Designing a minibinder against ADP-ribosylation factor 4

Our target is mammalian ADP-ribosylation factor 4.

Target sequence: MGLTISSLFSRLFGKKQMRILMVGLDAAGKTTILYKLKLGEIVTTIPTIGFNVETVEYKNICFTVWDVGGQDKIRPLWRHYFQNTQGLIFVVDSNDRERIQEGAAVLQKMLLEDELQDAVLLLFANKQDLPNAMAISEMTDKLGLQSLRNRTWYVQATCATQGTGLYEGLDWLSNELSKR

Starting binder, 69 residues: ERPLTEEELIKKLDELLKKREKIRKKGKKESDDDKKELKKIDKEMGKLYKDLYKINGRSGLTMIEIIIQ

Every structure and every effect on binding here is a computed estimate, not a measured result.

Step 1. We begin with two binder mutations, Y53R and M63I, and we'd expect this variant to bind more strongly than its parent, the starting design. In the binder's second helix, Tyr53 lies against the target's Phe51, whereas Arg53 forms a salt bridge and a backbone hydrogen bond with the target's Asp67. In the binder's strand, Ile63 keeps the backbone pairing with the target's Trp66 and the packing on Val23, Val68 and Tyr81, but loses Leu21. The new charge pair may explain the gain, though the mutations arrive together. Both go into the new parent.

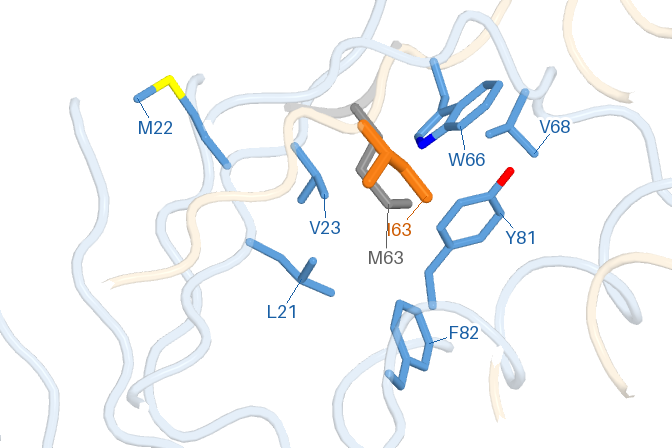
M63I, with the old side chain in gray, the new one in orange, and target residues including Leu21, Val23, Val68 and Tyr81 in blue. Only one of the repeated predictions is pictured each time, with dashes for its possible hydrogen bonds; only those that persist from model to model count as bonds in the text.

Step 2. Should K18N and I68V be adopted, the model has the target held more weakly. Lys18, in the first helix, rests on the target's His80, which asparagine hardly reaches. Near the strand's end, Ile68 nestles among the target's Phe9, Leu12, Phe13 and Ile61. Valine, one carbon smaller, loses Leu12 and Ile61. Either loss of packing could matter, and we keep the parent.

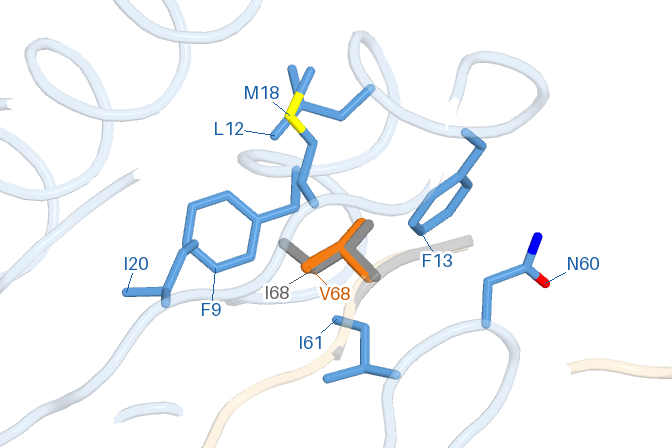
I68V beside the target's Phe9, Leu12, Phe13 and Ile61.

Step 3. With E21S and S59R, the predicted interface is far worse than the parent's. Serine at 21, in the first helix, gives up glutamate's salt bridge to the target's Arg19. In the loop before the strand, Ser59 hydrogen-bonds to the target's Asp67, while arginine only brushes the region around Gly69. Both polar links disappear with little in return, which plausibly accounts for the drop.

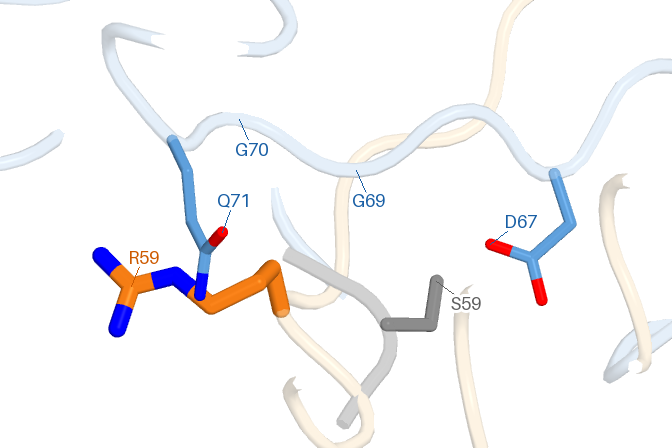
S59R near the target's Asp67, Gly69, Gly70 and Gln71.

Step 4. For R53N with E65N, predicted affinity is severely compromised. Asn53 hydrogen-bonds to the backbone of the target's Gly69, but it is short and neutral, and the Asp67 salt bridge goes. In the strand, Asn65 keeps the backbone pairing with the target's Thr64, yet loses glutamate's hydrogen bond to Trp66 and its packing on Leu21 and Tyr81. Backbone pairing alone appears insufficient.

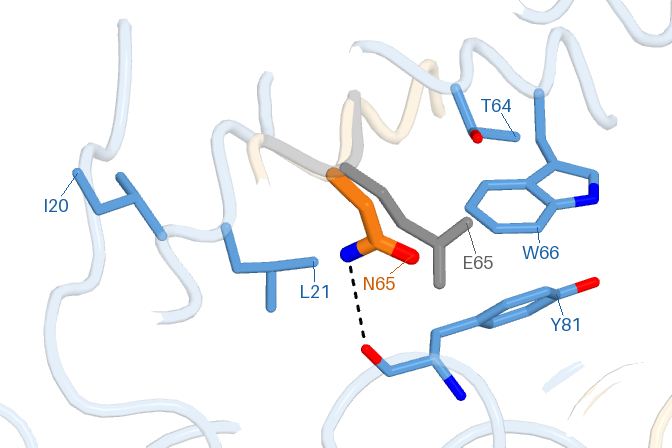
E65N with the target's Leu21, Thr64, Trp66 and Tyr81.

Step 5. So, L17Q with R53L versus the parent: the variant is predicted to bind far more weakly. Leu17, in the first helix, covers the target's Leu77, His80 and Tyr81. Glutamine adds a hydrogen bond to Tyr81 but lets go of Leu77. Leu53 touches the target's Phe51 and Asp67, but cannot complement the aspartate's charge. Each side chain seems less suited to its neighbors.

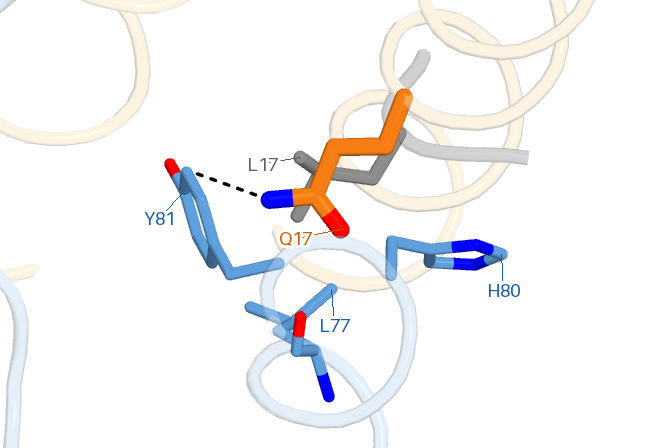
L17Q against the target's Leu77, His80 and Tyr81.

Step 6. L61A and I64Y, when placed in the parent, shift computed binding very unfavorably. Leu61, in the loop, reaches the target's hydrophobic Trp78 and Met110. Alanine loses both, along with the backbone bonds to Val68 and Gly69. In the strand, Tyr64 gains a hydrogen bond to the target's Thr31 but loses isoleucine's side-chain packing on Met22. The vacated space at 61 is a likely cost, though the bulkier ring may contribute.

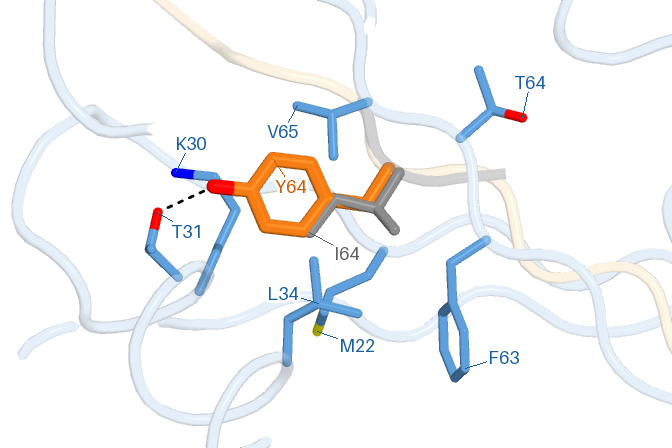
I64Y among the target's Met22, Lys30, Thr31, Leu34 and Val65.

Step 7. For the variant with E6D and Y49F, we'd expect much weaker binding than the parent's. Asp6, early in the first helix, retains the salt bridge to the target's Lys73, although it packs less. Phe49, in the second helix, lacks the hydroxyl that bonds to the target's Tyr81, and it trades Trp66 for Val53. That makes the tyrosine's removal the likelier cause, without proving it.

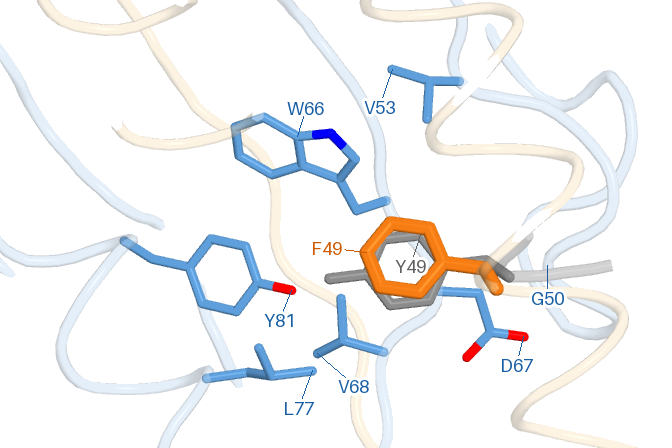
Y49F near the target's Val53, Trp66, Val68 and Tyr81.

Step 8. Should we adopt L13I and R53N, the predicted hold on the target will be weaker. In the first helix, Ile13 meets the target's Leu77 just as leucine does. Asn53 this time settles against the target's Phe51, giving up arginine's contacts with Asp67. That is the more visible loss, so I suspect position 53.

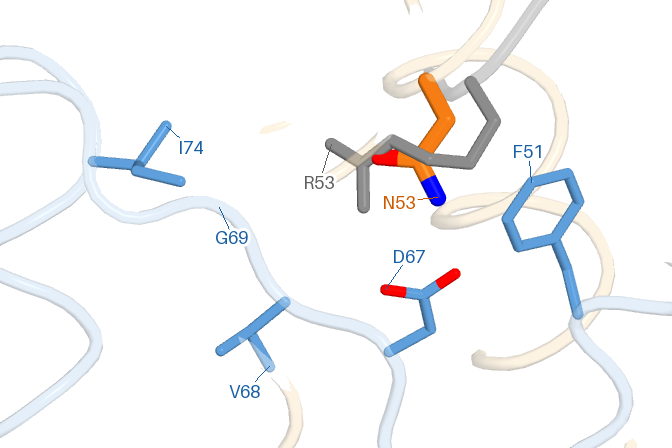
R53N with the target's Phe51, Asp67 and Gly69.

Step 9. With D14E and Q69N, the modelled interface is likely worse than the parent's. Glu14, in the first helix, keeps the hydrogen bond to the target's His80 and adds a salt bridge to Arg79. At the binder's tip, Asn69 keeps most of glutamine's hydrogen bonds, losing one to the target's Asn60 and the packing on Gln17. These mixed changes don't clearly explain the decline.

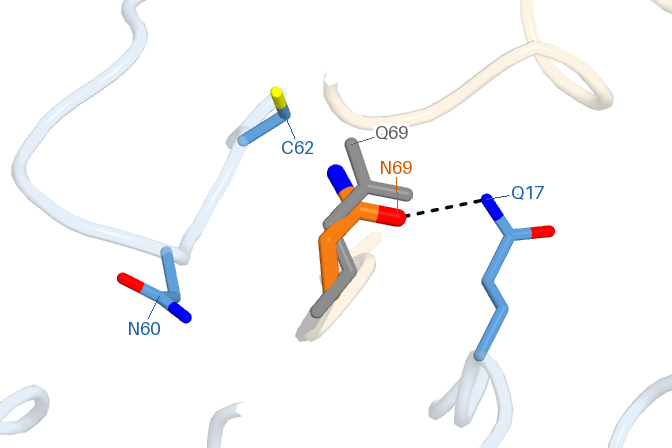
Q69N beside the target's Gln17, Asn60 and Cys62.

Step 10. For L17R with R20F, expected affinity is badly compromised. The model cannot place this variant reliably, so we have no new contacts to read. In the parent, Arg20, also in the first helix, only grazes the target's Trp66 and Tyr81, while Leu17 sits firmly on Leu77, His80 and Tyr81. Putting a charge into that largely nonpolar patch is one plausible problem.

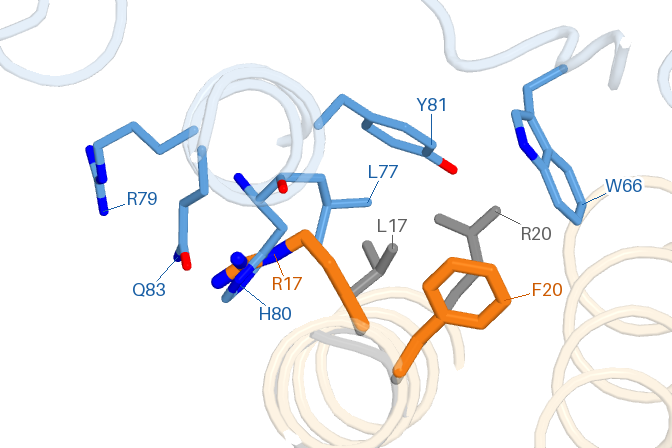
L17R and R20F laid onto the parent's pose, near the target's Trp66, Leu77, His80 and Tyr81.

Step 11. Now K28L with E30Q versus the parent: the variant is predicted to bind more tightly. Both sit in the loop between the helices. Lys28 hydrogen-bonds to the backbone of the target's Lys15, whereas leucine lies against Gly14. Glu30 has no lasting contact, and glutamine merely skims the target's Gln17. Nearby, the binder's Arg24 gains hydrogen bonds to Gln17 and the backbones of Gln83 and Asn84, so the benefit may be indirect. Both mutations go into the new parent.

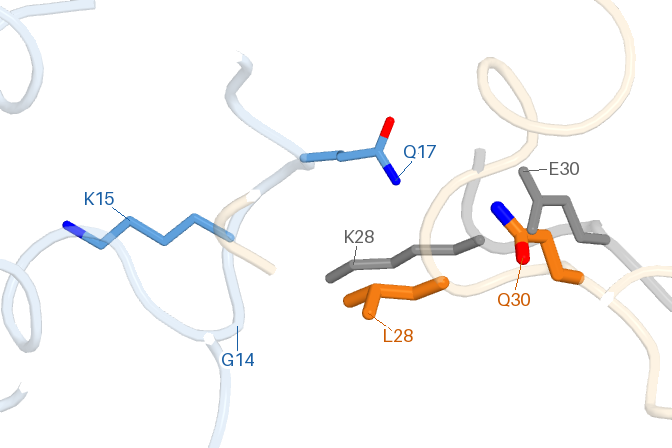
K28L and E30Q near the target's Gly14, Lys15 and Gln17.

Step 12. R24E and E65H, introduced into this parent, move predicted binding sharply the unfavorable way. Glu24, in the first helix, turns a like-charge encounter with the target's Arg19 into a salt bridge, but loses the bonds to Gln83 and Asn84. His65 hydrogen-bonds to Arg19 where glutamate now has a salt bridge, and the binder's Glu21 loses its own bridge to that arginine. One new charge pair apparently cannot repay the disrupted network.

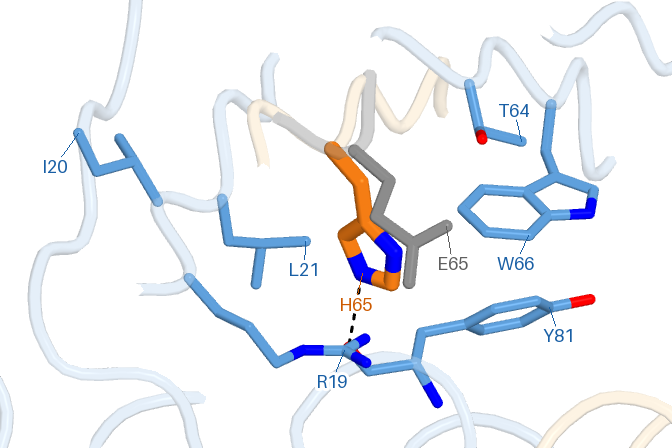
E65H with the target's Arg19, Leu21, Trp66 and Tyr81.

Step 13. For the E6K and L61I variant, we'd expect binding about on par with the parent's. Lys6 exchanges the salt bridge with the target's Lys73 for a hydrogen bond to Gln71. Ile61 loses the target's Met110 but retains Trp78 and adds a backbone bond to Val68. Both positions seem to have some latitude, unless the effects cancel. The parent stays.

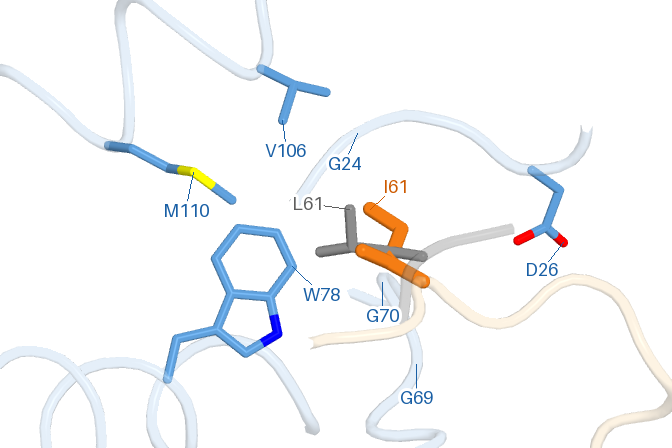
L61I near the target's Gly69, Gly70, Trp78 and Met110.

Step 14. Should R20E and R53N be adopted, the target is expected to be held far more weakly. Arg20 sits near the target's Arg19, so reversing its charge looks attractive, but no trustworthy pose emerges, and contacts can't explain the result. Arg53 in this parent packs on the target's Phe51 and Asp67 without the earlier salt bridge, so its value may include reach as well as charge.

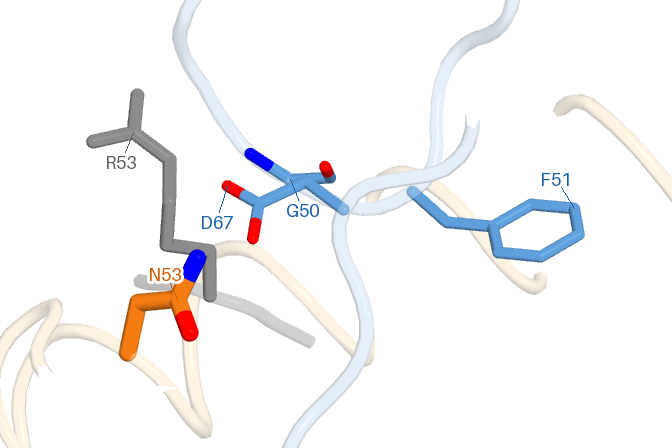
R53N with the target's Gly50, Phe51 and Asp67.

Step 15. With R20Q and M45F, the computed interface is likely far worse than the parent's. Gln20 removes the like charge near the target's Arg19 but makes only glancing contacts. Phe45, in the second helix, packs on the target's Trp66 as methionine does. Meanwhile, the binder's Arg24 loses its packing on Arg19 and its bond to Gln83. That rearrangement may matter, but the mutated residues' own contacts explain little.

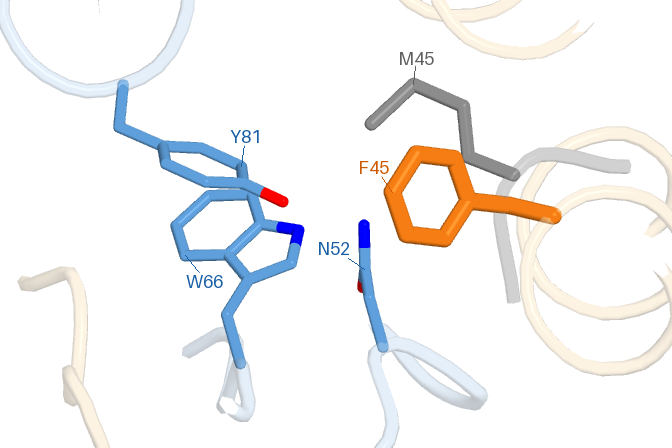
M45F beside the target's Asn52, Trp66 and Tyr81.

The best design overall is the step 11 variant, carrying Y53R, M63I, K28L and E30Q. It is predicted to bind far better than the start, with a confidently modelled interface.

Final binder: ERPLTEEELIKKLDELLKKREKIRKKGLKQSDDDKKELKKIDKEMGKLYKDLRKINGRSGLTIIEIIIQ

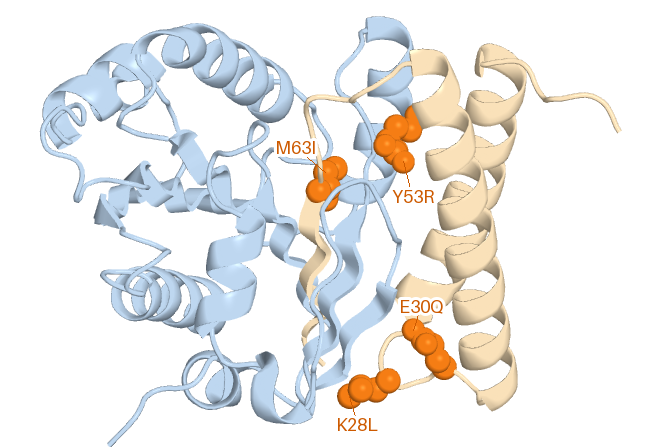
The final complex, with the target pale blue, the binder pale orange, and side chains that differ from the start as orange spheres.

So what does this target want? Since mutations always come in pairs, preferences at single positions remain inferences. The predictions favor a binder strand, residues 63 to 68, paired by its backbone with the target's strands. They favor substantial aliphatic side chains at binder positions 63, 64, 66 and 68, leucine or isoleucine at 61 against the target's Trp78, and leucine at 17 against the target's Leu77 and Tyr81.

Around that core, they favor the binder's Tyr49 bonding to the target's Tyr81, Arg53 and Ser59 meeting the target's Asp67, and Glu21 and Glu65 pairing with the target's Arg19. They also favor Leu28 and Gln30 together, with Arg24 free to make its hydrogen bonds.

Avoid shrinking the hydrophobic anchors, making position 17 polar, or shortening Arg53. And be wary of replacing the binder's Arg20 or Arg24 just to relieve a like charge: every variant here that changes either one is predicted to bind far more weakly.